# Side chains and backbone in a nanobody against a DUF1883 protein

A phenylalanine on the target offered a binder two kinds of contact at once: an aromatic ring to pack against and a backbone available for hydrogen bonding. It belonged to a DUF1883 domain-containing protein from Pseudomonadota, and the binder was a 124-residue nanobody.

Target sequence: MKFLHTREHLEEGDVVVVQCSHQCNVRLTTDTNFSRFKQGGRHEYFGGFYKMLPARIAAPSTGYWNITIDIGGGSATITHSINIIRNS

Starting nanobody: QVQLVESGGGLVQPGGSLRLSCAASGFDFGDSRMNWVRQPPGKGLEWVSGISPDGDAAVYADSVEGRFTIIRDNDKKMVYLQMTSLKTEDTAVYYCAKDEIGDGRFWGDEYEHEGQGTQVTVSS

This is the structural model for those sequences.
């Protein structure tokens, strides 16, 4: 599956704000679960499919999080931005 | 409870056509992105096609683009997959699936299915 990806250090209470040109899936995963996602396996994630944008996702805990954006597996040119509202 | 019921599969010859149906209930169908996924014999699930909640944007796997058409009817809570020019490699169990609606915490794989699926067999 094709997806856009960035890895960010987040602190609990930070909010990830994702703008996208298309309704999309936005997922936050730990490194372990990101590896499972890339392999098409079962994984834990936060977020889901966002009909309304921007998507706003609170950081589940302090640490490194993988932020992925996809539109379901097809190829499309999408534009996006990711902003992080820091809790402090 | 979420229910997705697939039907319309069967045995067809290469080059043939089938139309698959998926009846949905137990969730907000009109807000959900819907997908078709398939499981070929002895292989994992692969994504086939997806359609936006309002039906105006459809996407396809490269292997089926130009041969398959995904359609939804939000009044009837139905998703369809019109398949043409079928090939032996299209042999699989076909499932419909919904994306999980944000903002939540989930455990699953790429396209978890709810129904038992419908078998499509393409053989001469």
């Amino acid at each position: 599956m094709k997806f856009l990806h960035t890895r960010e250090h987040l602190e609990e209470g930070d909010v990830v704000v994702v703008q996208c040109s298309h309704q999309c899936n936005v997922r936050l995963t730990t490194d372990t679960n990101f590896s499972r996602f890339k392999q098409g396996g079962r994984h834990e994630y936060f977020g889901g499919f966002y009909k309304m944008l921007p998507a706003r996702i609170a950081a589940p805990s302090t640490g490194y999080w993988n932020i992925t954006i996809d539109i379901g597996g097809g190829s499309a040119t999408i534009t996006h931005s990711i902003n992080i509202i820091r809790n402090s | 409870q979420v229910q997705l019921v697939e039907s319309g599969g069967g045995l067809v010859q290469p080059g043939g056509s089938l139309r698959l149906s998926c009846a949905a209930s137990g969730f907000d169908f009109g807000d959900s992105r819907m997908n078709w996924v398939r499981q070929p014999p002895g292989k994992g699930l692969e994504w086939v096609s997806g359609i936006s909640p309002d039906g105006d944007a459809a996407v396809y796997a490269d292997s089926v683009e130009g041969r398959f058409t995904i359609i939804r009817d939000n009044d009837k809570k139905m998703v369809y997959l019109q398949m043409t020019s079928l090939k032996t490699e299209d042999t699989a169990v076909y499932y419909c699936a919904k994306d999980e609606i944000g903002d939540g915490r989930f455990w699953g794989d790429e396209y978890e299915h709810e129904g038992q699926g419908t078998q499509v067999t393409v053989s001469s």

Nothing was measured at the bench; all structures and effects on binding were computed. Residues are numbered sequentially along each chain, not by an antibody convention.

In the starting model, the nanobody's long third binding loop, CDR3, ran alongside target residues 42 to 50, a stretch that included this phenylalanine, Phe49. The shorter CDR1 and CDR2 loops also reached Phe49, while framework Trp47 lay against the target's Gly72 to Gly74. Each variant was made from the best nanobody so far, called the baseline, and compared with it.

## 1. Ser52Asp

The Ser52Asp variant was predicted to form a tighter complex with the target than the baseline did. In CDR2, serine had only grazed target Gln23, whereas aspartate packed against it. A slightly larger polar side chain plausibly made a better partner for the glutamine amide. Asp52 was carried forward.

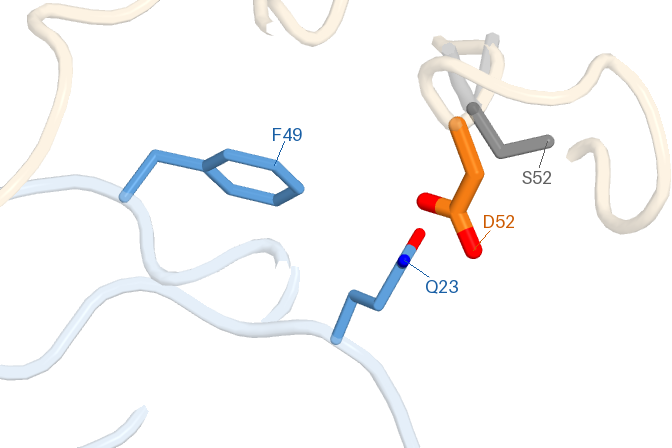
Ser52Asp, with the old side chain in gray, the new one in orange, and target Gln23 and Phe49 in blue. In every panel, a dashed line is a polar contact in that particular model; the description keeps to bonds found in a majority of the models.

## 2. Ile101Phe and Gly102Leu

Predicted binding after Ile101Phe and Gly102Leu was greatly reduced. In CDR3, Ile101 had lightly touched target Gly47 and Phe49, and Gly102 had shared a backbone hydrogen bond with Phe49. The variant could not be placed reliably on the target. Added bulk may have hindered the close approach of the two backbones, but this pair alone could not show which mutation was responsible.

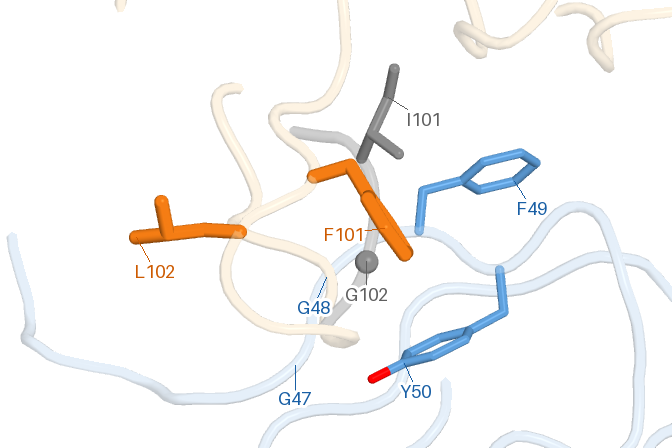
Ile101Phe and Gly102Leu, laid onto the earlier pose beside target Gly47 to Tyr50.

## 3. Gly102Phe

Gly102Phe was expected to leave the nanobody far less able to bind. No dependable pose emerged, so the fate of the backbone bond to target Phe49 was unknown. Glycine fits tight spaces and adopts backbone angles that are costly for other residues, and either property could have mattered here.

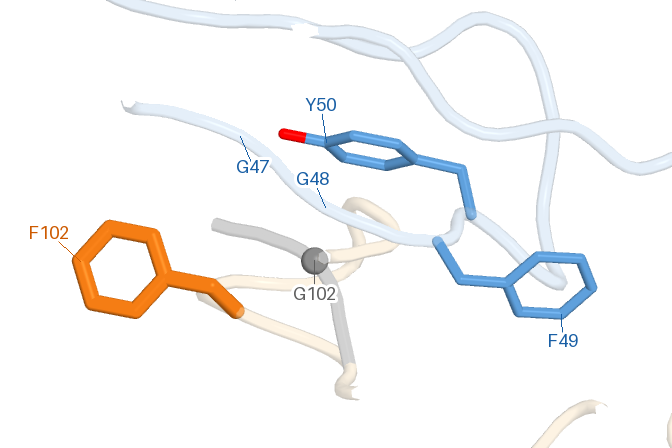
Gly102Phe, superimposed on the earlier pose near target Gly48, Phe49 and Tyr50.

## 4. Gly102Tyr

With Gly102Tyr, the nanobody was modelled as binding much more loosely. Glycine had paired with the backbone of target Phe49, but the tyrosine variant had no convincing placement. A hydroxyl on the ring offered no rescue, suggesting a problem of size or backbone shape more than polarity.

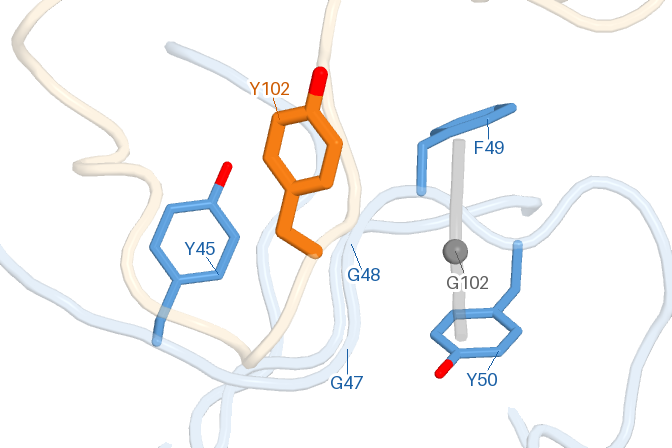
Gly102Tyr, overlaid on the earlier pose with target Tyr45 and Gly47 to Tyr50.

## 5. Glu112Tyr

The complex with the Glu112Tyr variant was predicted to be less tight than the baseline's. Glu112, late in CDR3, had formed a salt bridge with target Arg42, and the uncharged tyrosine found no lasting contact. Elsewhere, binder Asp31 gained packing against target Lys51, but binder Asp54 lost its salt bridge to that lysine and Asp52 its packing on target Gln23. Losing charge pairs probably contributed, and Glu112 was retained.

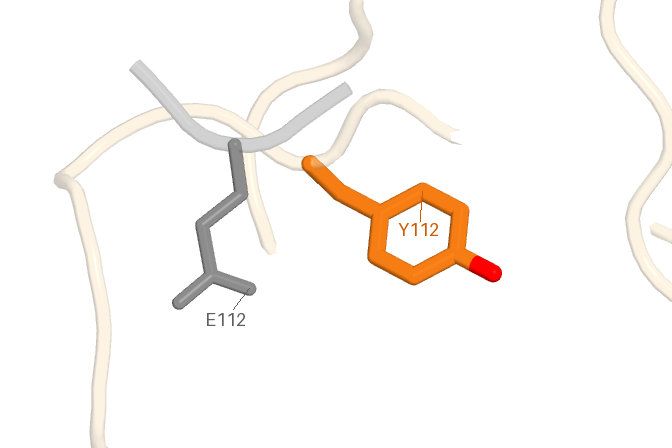
Glu112Tyr, with the old binder laid onto the new pose and no target residue near enough to draw.

## 6. Gly30Gln and Val59Asp

After Gly30Gln and Val59Asp, computed binding fell sharply. Gly30 in CDR1 had brushed target Lys51, and Val59, just beyond CDR2, had rested on target Gly74. The variant's pose was uncertain. Replacing a nonpolar contact with a charge could have been costly, as could restricting a flexible glycine position, and the two effects were not separated.

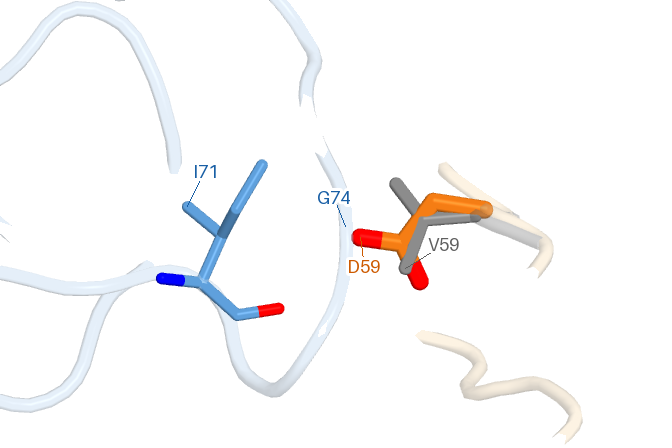
Val59Asp, laid onto the earlier pose near target Ile71 and Gly74.

## 7. Asp31Val and Glu112Trp

Together, Asp31Val and Glu112Trp were expected to make a much poorer binder. The two acids had formed salt bridges with target Lys51 and Arg42, respectively, at opposite ends of the site. Neither hydrophobic replacement could supply that pairing, and no reliable complex was obtained. Each mutation's share of the loss remained unknown.

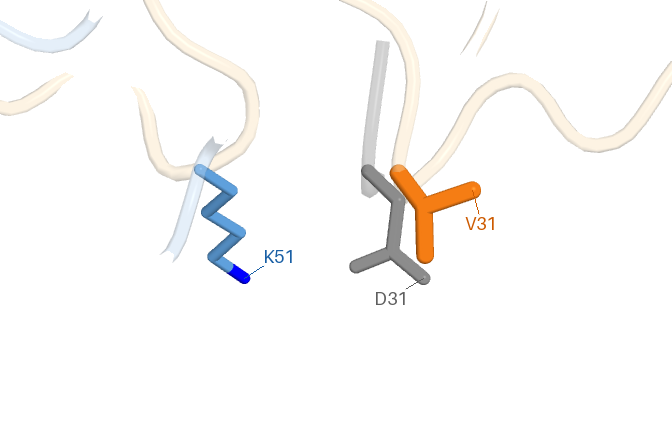
Asp31Val beside target Lys51.

## 8. Gly102His

With Gly102His, the nanobody was predicted to hold the target far more loosely. Histidine kept the backbone bond to target Phe49 and added packing along target Gly47 to Tyr50, while binder Arg105 gained packing on target Glu44. However, binder Asp52 lost its packing on target Gln23, Asp54 its salt bridge to target Lys51, and Asp103 its backbone hydrogen bond to target Tyr50. A side chain at 102 apparently could be accommodated only at a cost to the surrounding fit.

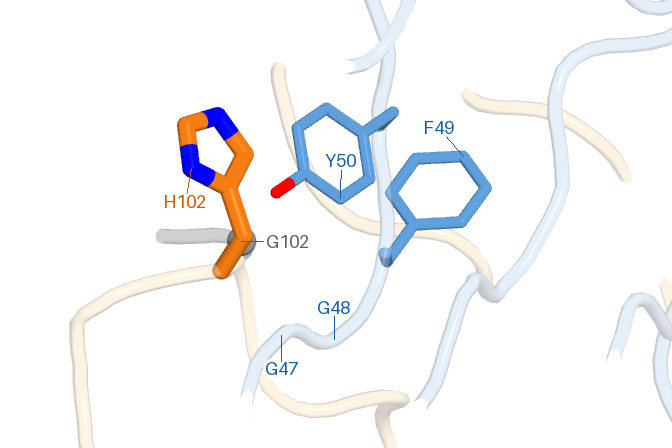
Gly102His with target Gly47, Gly48, Phe49 and Tyr50.

## 9. Ala57Phe

The Ala57Phe variant formed a tighter predicted complex than the baseline. Alanine at this CDR2 position had made no consistent contact, whereas phenylalanine reached target His22, Ile71 and Ala76. The ring probably helped by covering a partly nonpolar patch beyond the reach of a methyl group. Phe57 joined Asp52 in the baseline.

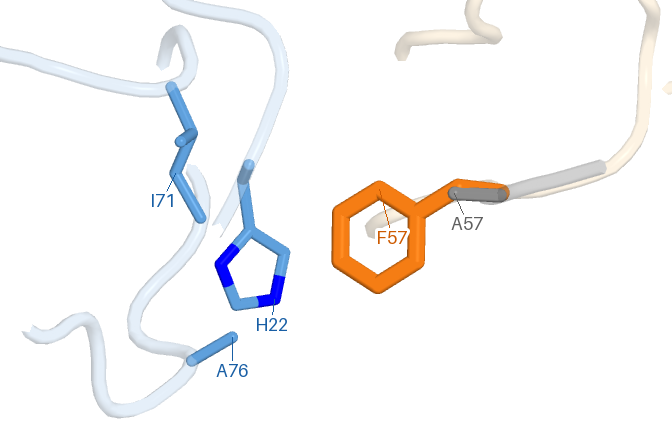
Ala57Phe with target His22, Ile71 and Ala76.

## 10. Asp103Phe and Gly108Phe

Modelled binding after Asp103Phe and Gly108Phe was much weaker. Both CDR3 residues had made hydrogen bonds through their backbones, Asp103 to target Gly47 and Tyr50, and Gly108 to target His43. The variant gave no trustworthy pose. One or both rings may have disturbed the alignment those bonds required.

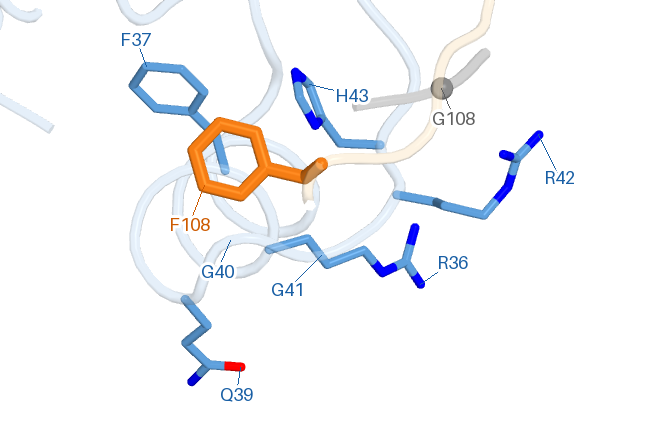
Gly108Phe, overlaid on the earlier pose near target Arg36, Phe37 and Gln39 to His43.

## 11. Pro53Phe and Trp107Tyr

Pro53Phe with Trp107Tyr was predicted to leave the nanobody far less able to bind. Pro53 in CDR2 had packed against target Phe49 and Lys51, and Trp107 in CDR3 had covered target Arg42, His43 and Glu44. The new contacts could not be established. Loss of proline's compact, rigid ring or of tryptophan's broad face could each have contributed.

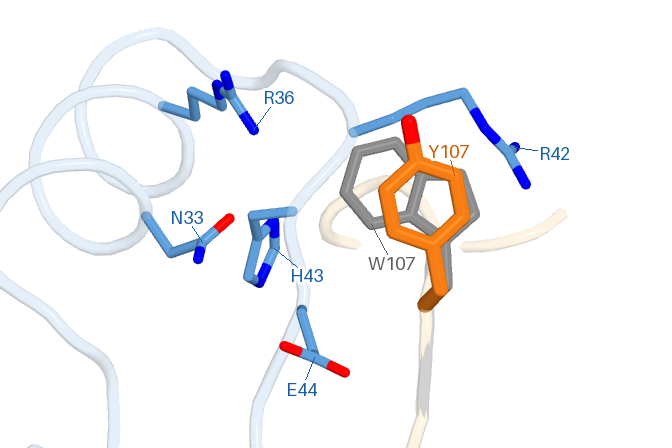
Trp107Tyr among target Asn33, Arg36 and Arg42 to Glu44.

## 12. Phe106Leu

With Phe106Leu, the computed hold on the target was much looser. Like the phenylalanine it replaced in CDR3, leucine packed on target Tyr45 and paired with its backbone. The loss seen elsewhere was the hydrogen bond from the backbone of binder Asp103 to target Tyr50. A flat aromatic ring may have suited Tyr45 better, but the contacts did not explain so large a decline.

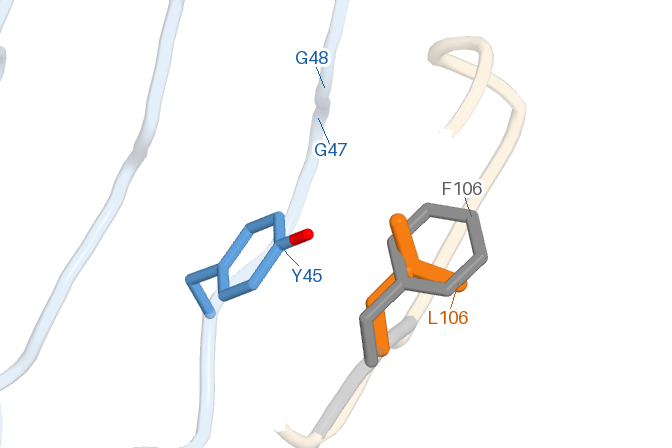
Phe106Leu beside target Tyr45, Gly47 and Gly48.

## 13. Gly102Leu

The Gly102Leu complex was predicted to be far weaker than the baseline's. In place of glycine's backbone pairing with target Phe49, there was no well-defined arrangement. Leucine alone thus fared like phenylalanine, tyrosine and histidine, supporting the inference that this position needed glycine's small size or conformational freedom.

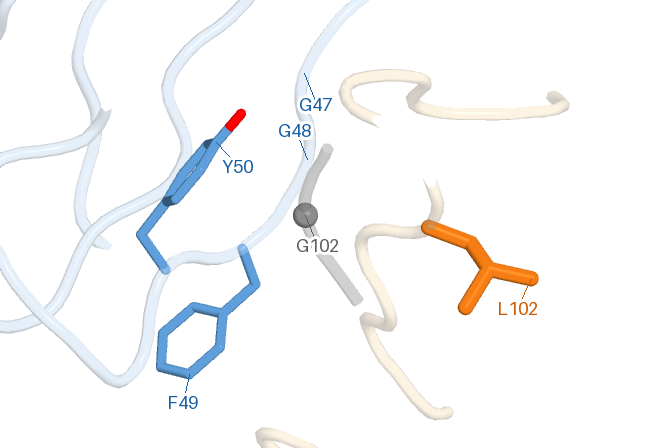
Gly102Leu, superimposed on the earlier pose beside target Gly47 to Tyr50.

## 14. Ser32Thr and Met34Phe

Predicted binding improved after Ser32Thr and Met34Phe. Neither original residue, in the CDR1 region, had touched the target steadily. Thr32 only skimmed target Phe49, and Phe34, at a position that usually faces the nanobody core, made no stable contact.

Between them, Arg33 gained a hydrogen bond to the backbone of target Gln23 and packing on target Ile71, while binder Pro53 also settled against Gln23. Binder Phe57 lost its packing on Ile71, and Asp103 lost its backbone bonds to target Gly47 and Tyr50. The benefit may have come indirectly, from repositioning nearby residues. Neither mutation could be credited alone, and both were carried forward.

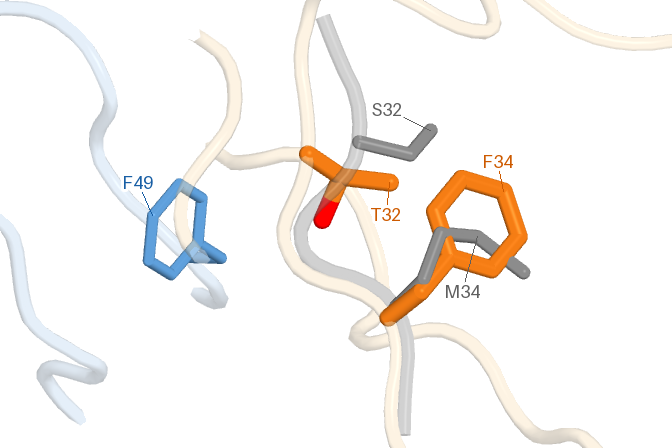
Ser32Thr and Met34Phe with target Phe49.

## 15. Asp52Lys

Asp52Lys was expected to leave the nanobody much less able to bind. Asp52 made only glancing contact with target Gln23 in this baseline, yet the lysine variant had no credible pose. So slight a contact could hardly explain the result. Lysine's length or reversed charge may have been unsuitable where the shorter serine and aspartate had fitted.

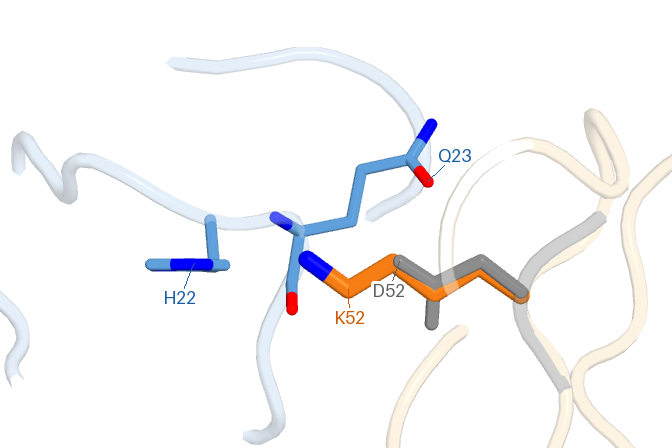
Asp52Lys, laid onto the earlier pose near target His22 and Gln23.

## 16. Gly108Pro

With Gly108Pro, the nanobody was modelled as binding far more loosely. Glycine's backbone hydrogen bonds to target His43 gave way to faint contact with His43 and Glu44. Proline lacks an amide hydrogen and constrains the backbone, which plausibly disrupted pairing further along CDR3. Binder Gly104 lost its bond to target Gly47, Arg105 its salt bridge to target Glu44, and Asp103 its packing on target Tyr50. New packing by binder Trp47, Phe57 and Phe106 did not compensate.

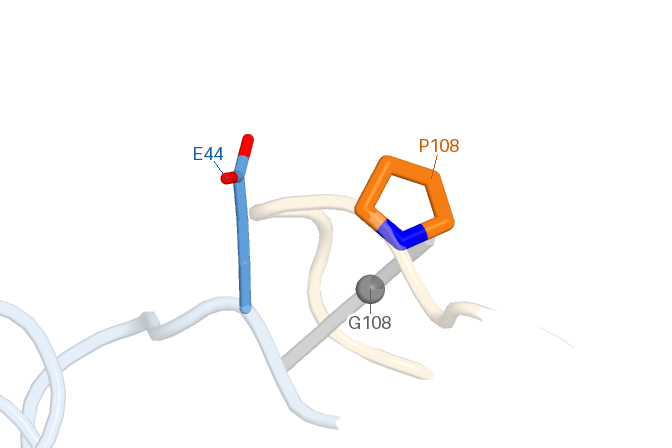
Gly108Pro near target Glu44, with the old binder laid onto the new pose.

## 17. Gly104Ser and Phe106Val

The variant with Gly104Ser and Phe106Val formed a much weaker predicted complex. The original residues had paired with the backbone of target Gly47 and Tyr45, respectively, and Phe106 had also packed on Tyr45. Neither replacement held a steady contact, and the nanobody shifted on the target. Binder Arg33 lost contacts with target Gln23 and Ile71, and Val59 left target Gly74. This suggested that the middle of CDR3 helped orient the whole binder, although the two mutations' roles were not separated.

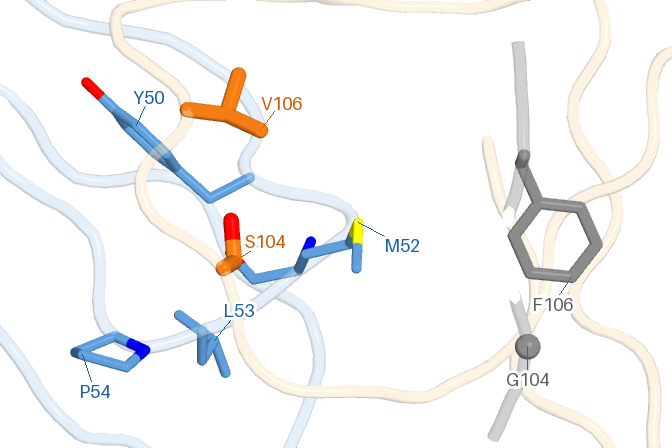
Gly104Ser and Phe106Val, with the old binder laid onto the new pose near target Tyr50, Met52, Leu53 and Pro54.

## 18. Ile101Phe

After Ile101Phe, computed binding was greatly reduced. Like isoleucine, phenylalanine only brushed target Gly47 and Phe49, with an additional light touch on Gly48. Binder Phe57 even regained packing on target Ile71, and Asp103 recovered its backbone bonds to target Gly47 and Tyr50. The contacts therefore did not explain the decline, though strain within CDR3 was one possibility. Ile101 was retained.

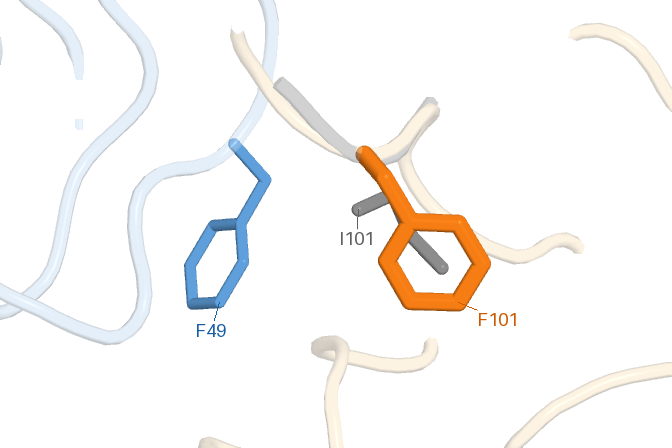
Ile101Phe beside target Phe49.

## What the target wanted from a binder

The best design was variant 14, carrying Ser32Thr, Met34Phe, Ser52Asp and Ala57Phe. It was predicted to bind far better than the start, and its interface was modelled with confidence.

Final nanobody: QVQLVESGGGLVQPGGSLRLSCAASGFDFGDTRFNWVRQPPGKGLEWVSGIDPDGDFAVYADSVEGRFTIIRDNDKKMVYLQMTSLKTEDTAVYYCAKDEIGDGRFWGDEYEHEGQGTQVTVSS

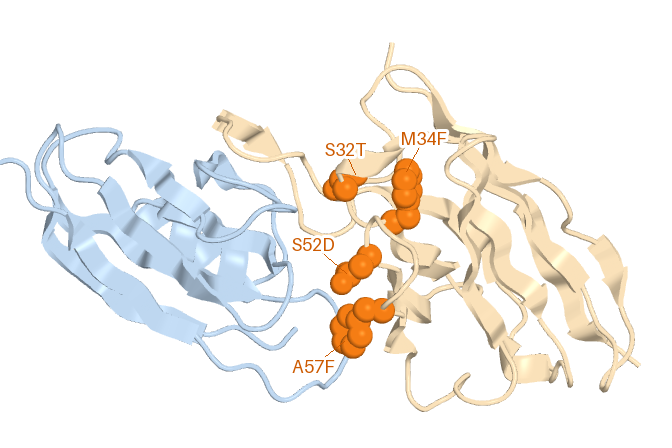
The final complex, with the target in pale blue, the binder in pale orange, and side chains that differ from the start as orange spheres.

The predictions favored a CDR3 that paired backbone to backbone with the target: binder Glu100 and Gly102 with target Phe49, Gly104 with target Gly47, Phe106 with target Tyr45, and Gly108 with target His43. Single mutations supported keeping isoleucine at 101, glycine at 102 and 108, and an aromatic ring at 106. The evidence for Gly104, Trp107 and Pro53 came only from paired mutations.

Around this segment, the favored design matched charges, with binder Asp31, Arg105 and Glu112 facing target Lys51, Glu44 and Arg42, respectively. Binder Arg33, Pro53 and Asp99 surrounded target Phe49, while Trp47 and Val59 lay on the target's glycine-rich loop. The predicted gains all arose outside CDR3, from a short acid at 52, an aromatic ring at 57 against target His22, and the Thr32 and Phe34 pair.

The predictions argued against bulky side chains at binder position 102, phenylalanine at 101, leucine at 106, proline at 108, lysine at 52 and removal of the acid at 112. They favored adding size where a side chain could reach uncovered target surface, while leaving the closely paired backbones undisturbed.